Engineer: The target is N-acetylmuramoyl-L-alanine amidase: MRNITEIIVHCTATPAGRAVTAAEVDRWHRERGFDGIGYHYLVGLDGTIEAGRPEERVGAHCLGHNARSIGVCYVGGCDRDMRPADTRTDAQRRALLRLLKALLRRYPLASIRSHRDFAAKACPSFDATGEYAGLGK

The starting nanobody, numbered sequentially along its chain, is: QLQLVESGGGLVQAGGSMRLSCAASGTIRGYEMGWHRQAPGKQRELVAKILVGIPIYDDSVKGRFTISRDNTKNTVYLQMNSLKVEDTAVYYCAAEPTNSDSWDYWGQGTQVTVSS

The two are predicted to dock like this:
């Protein structure tokens, strides 16, 4: 089991309401030269949680942080004009919370972070670090 | 909608092992899957649950039981080792949507009897 110290939240940076599957993300990442989907989990619009890259494998989702992190991505993160926006559905909010709680039980020393804590981006289009700061305590 | 059918129960001596299976009528993706049990005269209690590949166990079974799932077969398993008389119960498979706090689908149960 990898020494996980961070759970990093991402979005697909796709418009509100547009469905995206883990298989689609896998194809997009392979087309970019990655060895498949770089996230470990993907949360769809209806709250379905799909497995991405196996947890034992190093992800490809956050430069400089992949070796010691789990990547969690929700579908969305942009409005209809492709501007960053918190597009999480109610189903996604509940599923993210459930998934993050489960991951903190597995990795009790990990902290939940936003991709934008480490990169010059809006991803995940909300302050995941702040929102989940008290989770697991 | 989702139908769950348990199998694999029966009689076993204390210290023995048993594997329960739960076959679902459709995809189990989108669900947290779990095993509950109900001993005679007792309330139903959660034994183990699994979200995607992340298992959570009741303390009374931790280290002895293993939950797993096979999404390609839409099947959930409970491997029970080092069985004790107090594990005697009807075991139910259940499914809870990941966006809910309620176990919406239940199997009919399979009896596990552990004799001393």
């Amino acid at each position: 089991m990898r020494n996980i110290t961070e759970i990093i939240v991402h979005c697909t940076a796709t418009p509100a309401g547009r469905a995206v599957t883990a298989a689609e993300v896998d194809r997009w990442h392979r087309e970019r030269g990655f060895d498949g989907i770089g996230y470990h989990y993907l949360v769809g619009l209806d709250g379905t949680i799909e497995a991405g890259r196996p947890e034992e494998r190093v992800g490809a989702h956050c430069l400089g942080h992949n070796a010691r992190s789990i990547g969690v991505c929700y579908v969305g993160g942009c409005d209809r004009d492709m501007r960053p926006a918190d597009t999480r559905t109610d189903a996604q909010r509940r599923a993210l919370l459930r998934l993050l709680k489960a991951l903190l039980r597995r990795y009790p020393l990990a902290s939940i972070r936003s991709h934008r804590d480490f990169a010059a981006k809006a991803c995940p289009s909300f302050d995941a670090t702040g929102e989940y700061a008290g989770l697991g305590k | 909608q989702l139908q769950l059918v348990e199998s694999g129960g029966g009689l076993v001596q204390a210290g023995g092992s048993m594997r329960l299976s739960c076959a679902a009528s459709g995809t189990i993706r989108g669900y947290e899957m779990g095993w509950h049990r109900q001993a005679p005269g007792k309330q139903r209690e959660l034994v183990a649950k699994i979200l995607v590949g992340i298992p959570i166990y009741d303390d009374s079974v931790k280290g002895r039981f293993t939950i797993s799932r096979d999404n390609t077969k839409n099947t959930v398993y409970l491997q029970m080792n080092s069985l004790k008389v107090e594990d005697t119960a009807v075991y139910y498979c259940a499914a809870e949507p990941t966006n809910s706090d309620s176990w919406d689908y239940w199997g009919q149960g399979t009896q596990v009897t552990v004799s001393s």

Analyst: All structures and binding effects here are computational predictions, not experimental measurements.

Engineer: Does Glu96→Val in the binder's CDR3 make the association less stable?

Analyst: No, the predicted association becomes far more stable, making this the current lead. Glutamate forms a salt bridge with target Arg98 and rests against it, while valine keeps only the packing. A compact nonpolar side chain may suit this spot better than a charged one.

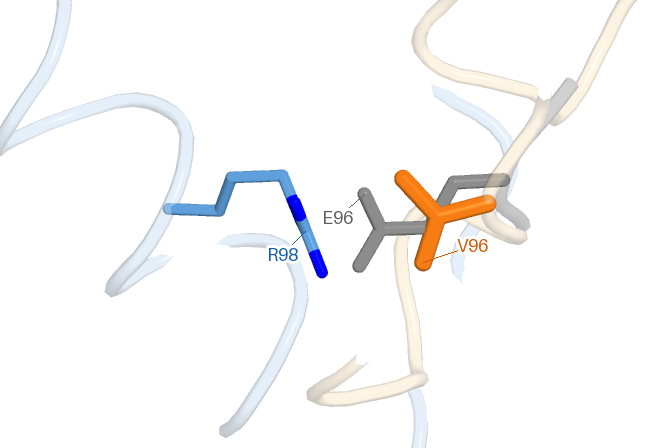
Glu96→Val beside target Arg98, with the old side chain gray, the new one orange and target residues blue. Dashes in these pictures mark polar contacts in a single prediction; the text goes by what most predictions agree on, which may be fewer bonds.

Engineer: Which way does affinity move with Val52→Ala in CDR2?

Analyst: Downward, in the prediction, so valine stays. It covers target Tyr41, Ile49 and Ala51, whereas alanine reaches only Ile49. Binder Val96 also loses its packing against target Arg98. A new salt bridge from binder Arg29 to target Glu50 apparently cannot compensate.

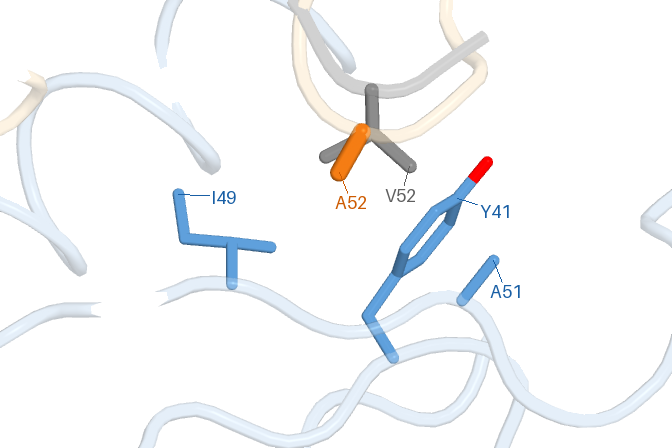
Val52→Ala with target Tyr41, Ile49 and Ala51.

Engineer: What would you expect from Ser100→Gly in CDR3?

Analyst: Expect stronger binding, probably, and this becomes the current lead. Both residues hydrogen-bond to target Arg98 through the backbone, so contacts don't explain the gain. Glycine may let the loop adopt its shape more easily.

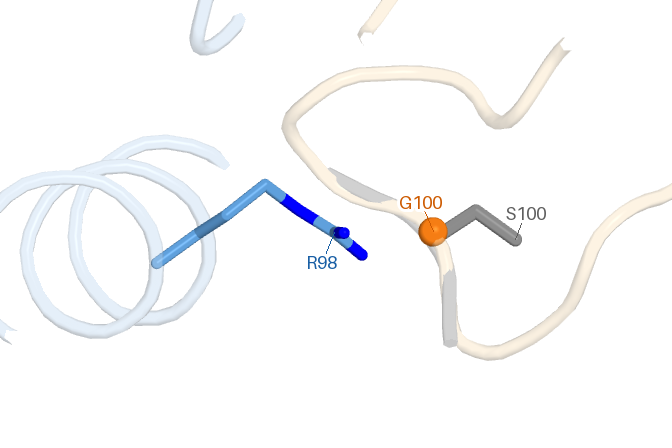
Ser100→Gly with target Arg98.

Engineer: Does Val96→His destabilize the complex?

Analyst: Yes, predicted stability falls sharply. Histidine still lies against target Arg98 and even adds a hydrogen bond to it, but its larger, polar ring may fit poorly.

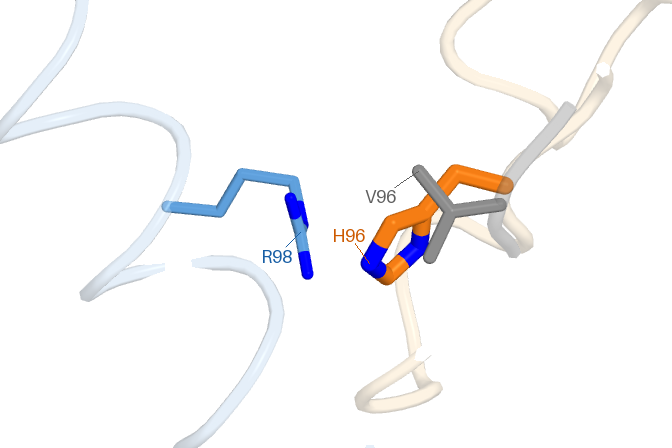
Val96→His with target Arg98.

Engineer: Where does affinity go with Gly53→Trp/Val96→Asp?

Analyst: Far downward, as modelled. In the current lead, the Gly53 backbone in CDR2 hydrogen-bonds to target Arg106, and Val96 meets target Arg98. The variant cannot be placed reliably, so its contacts are unknown and neither mutation can be blamed alone.

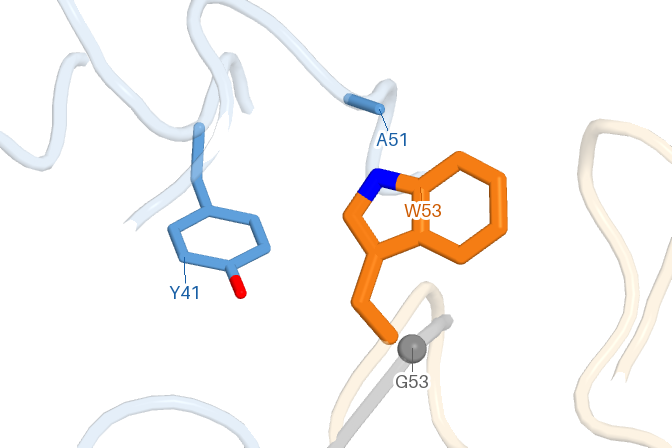
Gly53→Trp with target Tyr41 and Ala51.

Engineer: What should I expect from Val96→Leu?

Analyst: Expect much weaker binding, so Val96 remains. Leucine touches target Arg98 as valine does, leaving the loss unexplained by contacts. Being nonpolar seems insufficient, and valine's short, branched shape may be what matters.

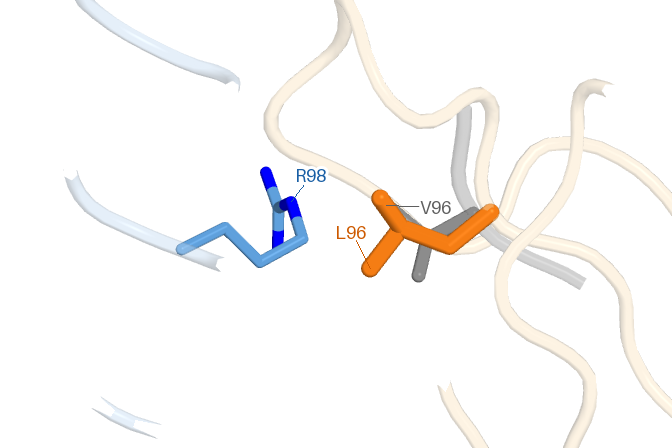
Val96→Leu with target Arg98.

Engineer: Does Ile54→Thr in CDR2 loosen the association?

Analyst: Yes, it is predicted to be far less stable. Isoleucine nestles against target Tyr41 on a strand and Ala102 and Leu103 on a helix. The variant has no dependable pose, but smaller, polar threonine would plausibly cover that hydrophobic patch poorly.

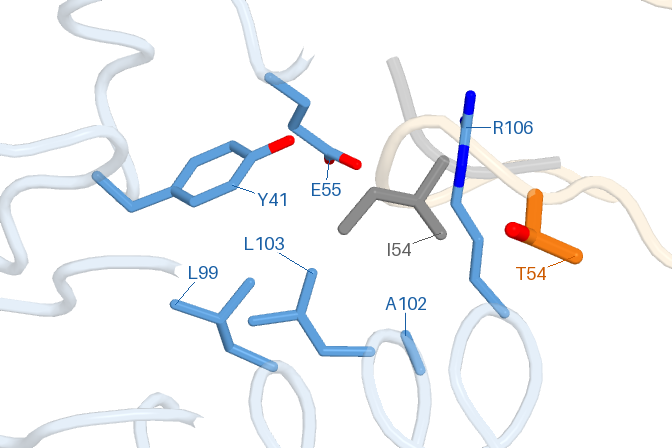
Ile54→Thr with target residues including Tyr41, Ala102 and Leu103.

Engineer: Which direction does affinity take with Ile54→Trp?

Analyst: Steeply downward in the prediction, so Ile54 stays. Again, the new contacts are uncertain. Tryptophan may be too bulky for the space between target Tyr41 and the helix, suggesting that size matters alongside hydrophobicity.

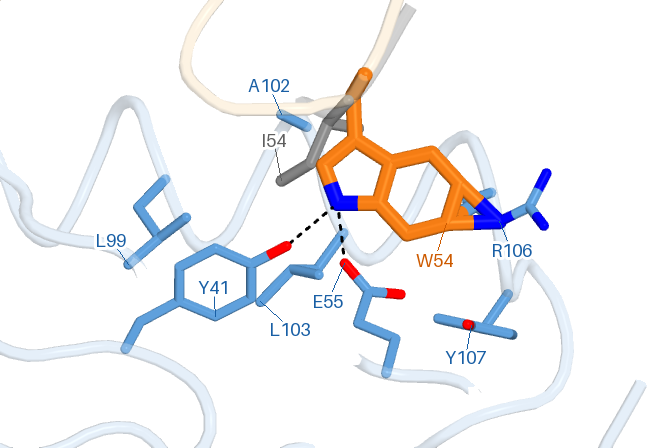
Ile54→Trp with target residues including Tyr41, Ala102, Leu103 and Tyr107.

Engineer: What would Glu32→Asp in CDR1 do?

Analyst: Expect far weaker binding. Glutamate forms a salt bridge with target Arg98, while the variant's placement is unresolved. Aspartate keeps the charge but is one carbon shorter, so it may lack the reach.

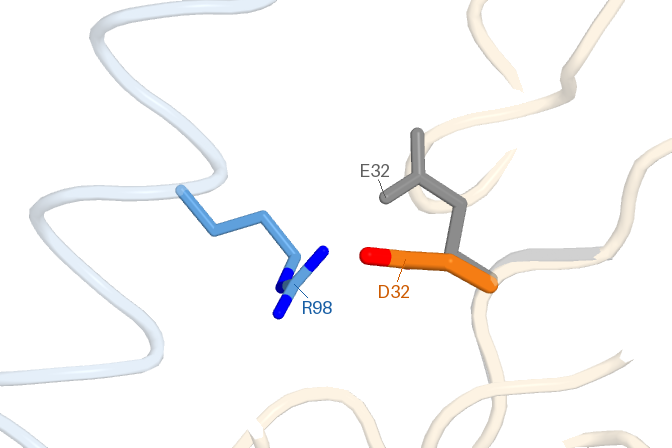
Glu32→Asp laid onto the earlier design's pose, with target Arg98.

Engineer: Does Thr98→Ile in CDR3 make the complex less stable?

Analyst: Yes, computed stability drops greatly. Isoleucine keeps the contact with target Ile49 and the backbone bond to target Arg98, and adds packing against target Ala95 and Arg98. Lacking a hydroxyl, however, it loses the hydrogen bond to the target's Gly47 backbone. Binder Asn99 also loses its bonds to target Asp46 and Arg94, and binder Val96 slips off target Arg98. Threonine probably helps anchor the loop.

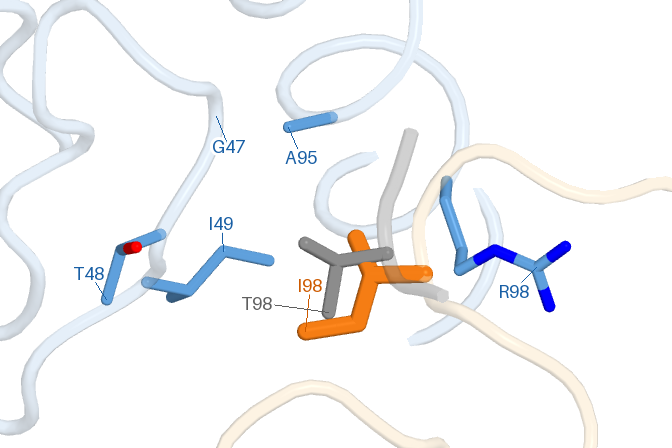
Thr98→Ile with target Gly47, Thr48, Ile49, Ala95 and Arg98.

Engineer: How does affinity shift with Val52→Ile?

Analyst: Predicted affinity goes down. Isoleucine retains target Tyr41 and Ile49 but loses Ala51, and binder Ile54 no longer rests on target Tyr41. With alanine also disfavored, valine seems the closest fit for this strand surface.

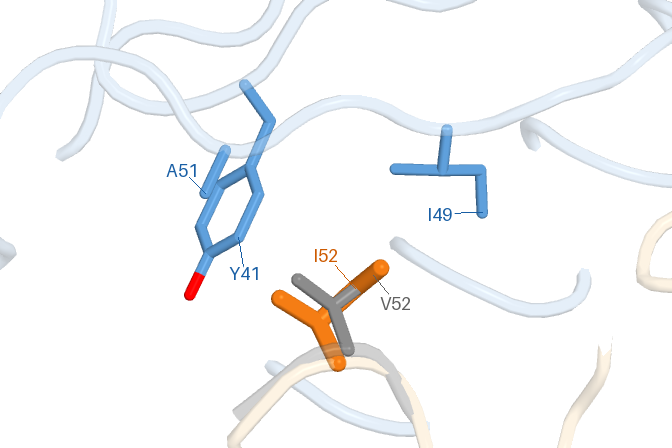
Val52→Ile with target Tyr41, Ile49 and Ala51.

Engineer: What do you expect of Ile56→Glu in CDR2?

Analyst: Expect stronger binding, and the mutation joins the current lead. Isoleucine contacts target Ala102 and Arg105. Glutamate gives up Ala102 but stays against Arg105 and forms a salt bridge with it. That pairing may outweigh any repulsion from binder Lys49, now close to the same arginine.

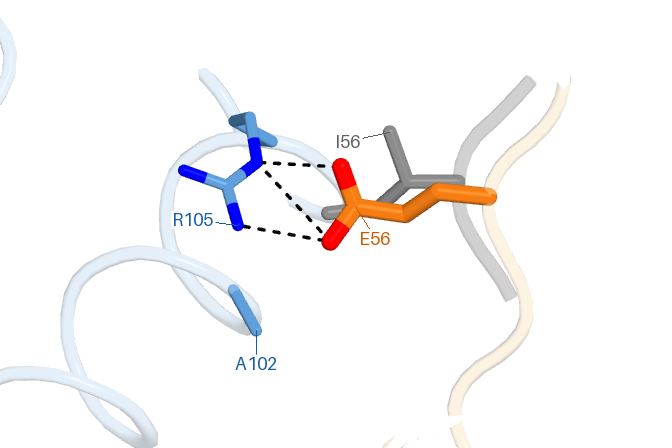
Ile56→Glu with target Ala102 and Arg105.

Engineer: Does Gly30→Ala/Gly100→Ile weaken the association?

Analyst: Yes, by a large predicted margin. Binder position 30 in CDR1 only grazes target Thr48 either way. Around target Arg98, the binder loses its backbone bond from position 100 and its Val96 packing, while gaining a Pro97 backbone bond and an Asp101 salt bridge. Isoleucine may distort CDR3, but the two mutations' effects cannot be separated.

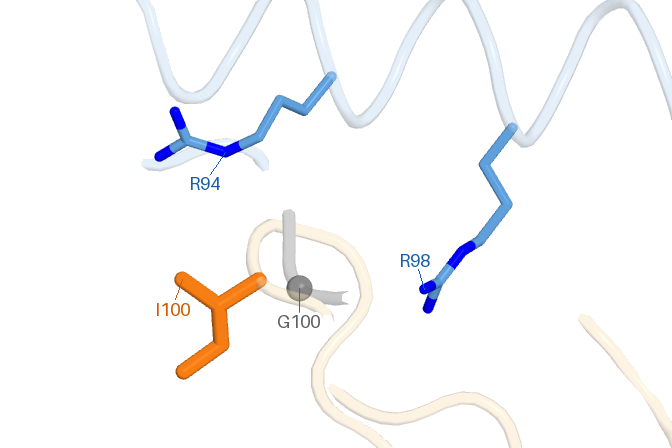
Gly100→Ile with target Arg94 and Arg98.

Engineer: Which way does Arg29→Thr in CDR1 move affinity?

Analyst: Nowhere much, in the prediction, so the current lead stands. Both side chains merely brush target Thr48 and Ile49, so there is probably little to lose.

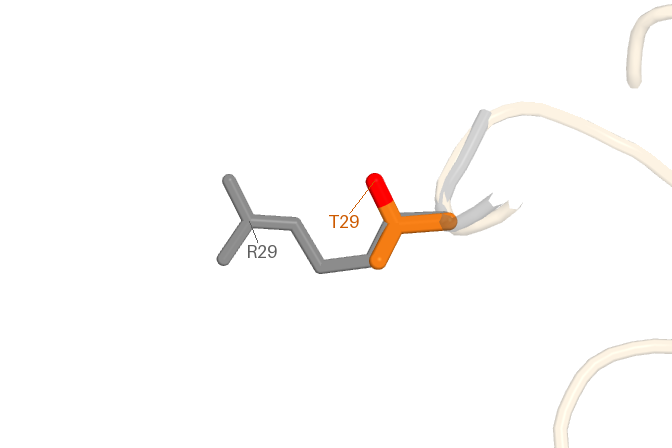
Arg29→Thr, with no target residue close enough to be drawn.

Engineer: What would follow from Pro97→Gly in CDR3?

Analyst: Expect much weaker binding. Proline only skims target Arg98, and glycine makes no lasting contact. Yet binder Leu51, Val96 and Thr98 lose their contacts with target Leu99, Arg98 and Gly47, respectively, although binder Arg29 gains a salt bridge to target Glu50. Glycine's flexibility may unsettle the loop.

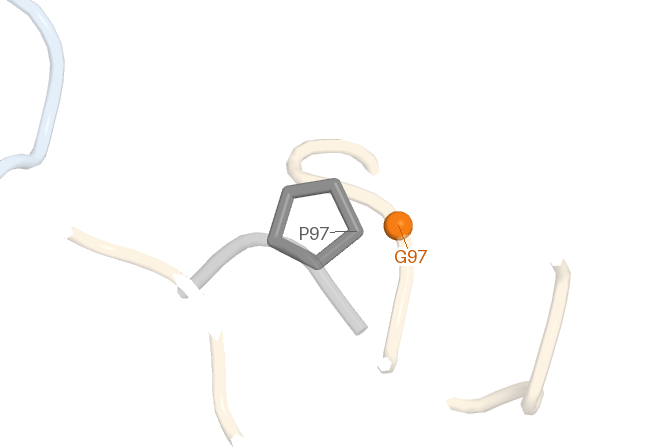
Pro97→Gly, with no target residue near enough to be shown.

Engineer: Does Arg29→Lys/Pro97→Arg make the association less stable?

Analyst: No, it is predicted to be more stable, and both mutations enter the current lead. Where Arg29 made only glancing contact, lysine lies against target Thr48 and Glu50 and forms a salt bridge with the latter. Binder Arg97, like proline, hardly meets target Arg98. The lysine contacts are a plausible cause, but neither mutation is assessed alone.

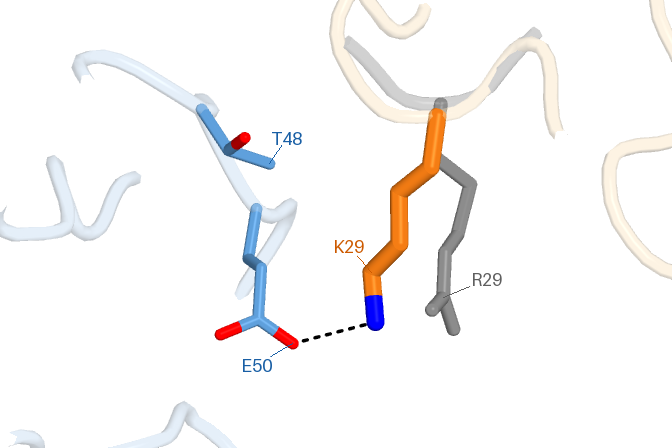
Arg29→Lys with target Thr48 and Glu50.

Engineer: Where does affinity head with Leu51→Ile in CDR2?

Analyst: Downward, as computed, so leucine stays. It spans target Ile49, Arg98 and Leu99, while isoleucine misses Leu99. Branching nearer the backbone may limit its reach toward the helix.

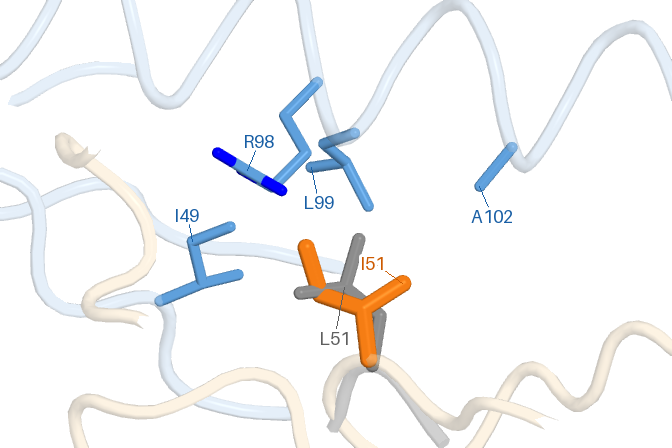
Leu51→Ile with target Ile49, Arg98, Leu99 and Ala102.

Engineer: Which variant ranks highest overall?

Analyst: The one carrying Arg29→Lys/Ile56→Glu/Glu96→Val/Pro97→Arg/Ser100→Gly. It is predicted to bind far better than the start, with a confidently modelled interface. Its sequence is: QLQLVESGGGLVQAGGSMRLSCAASGTIKGYEMGWHRQAPGKQRELVAKILVGIPEYDDSVKGRFTISRDNTKNTVYLQMNSLKVEDTAVYYCAAVRTNGDSWDYWGQGTQVTVSS

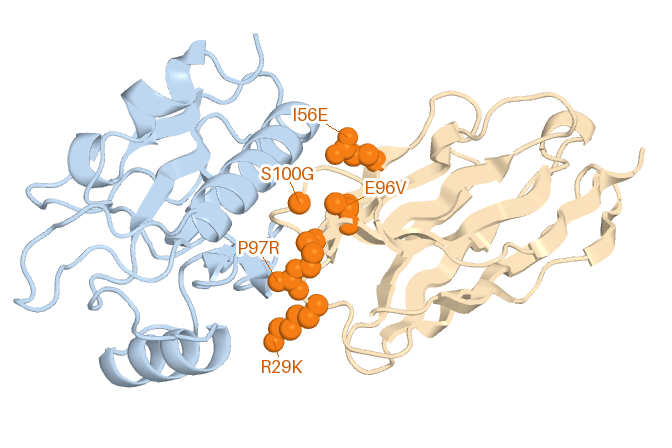
The final complex, with the target pale blue, the binder pale orange and side chains that differ from the start as orange spheres.

Engineer: What does this target want from a binder?

Analyst: The predictions favor closely sized hydrophobic side chains in CDR2, with binder Leu51, Val52 and Ile54 covering the patch formed by target Tyr41, Ile49, Ala51, Leu99, Ala102 and Leu103. Around it they favor complementary charges: binder Glu32 with target Arg98, binder Glu56 with target Arg105 and, less certainly, binder Lys29 with target Glu50.

In CDR3, they favor compact Val96 and Gly100 beside target Arg98, with binder Thr98 and Asn99 hydrogen-bonding to the target backbone at Gly47 and Asp46, respectively.

They disfavor resizing or reshaping the binder's hydrophobic trio, shortening Glu32, replacing Thr98 with nonpolar isoleucine, placing glycine at 97, or putting larger or charged residues at 96. An added hydrogen bond or salt bridge seems to help only when the surrounding fit survives.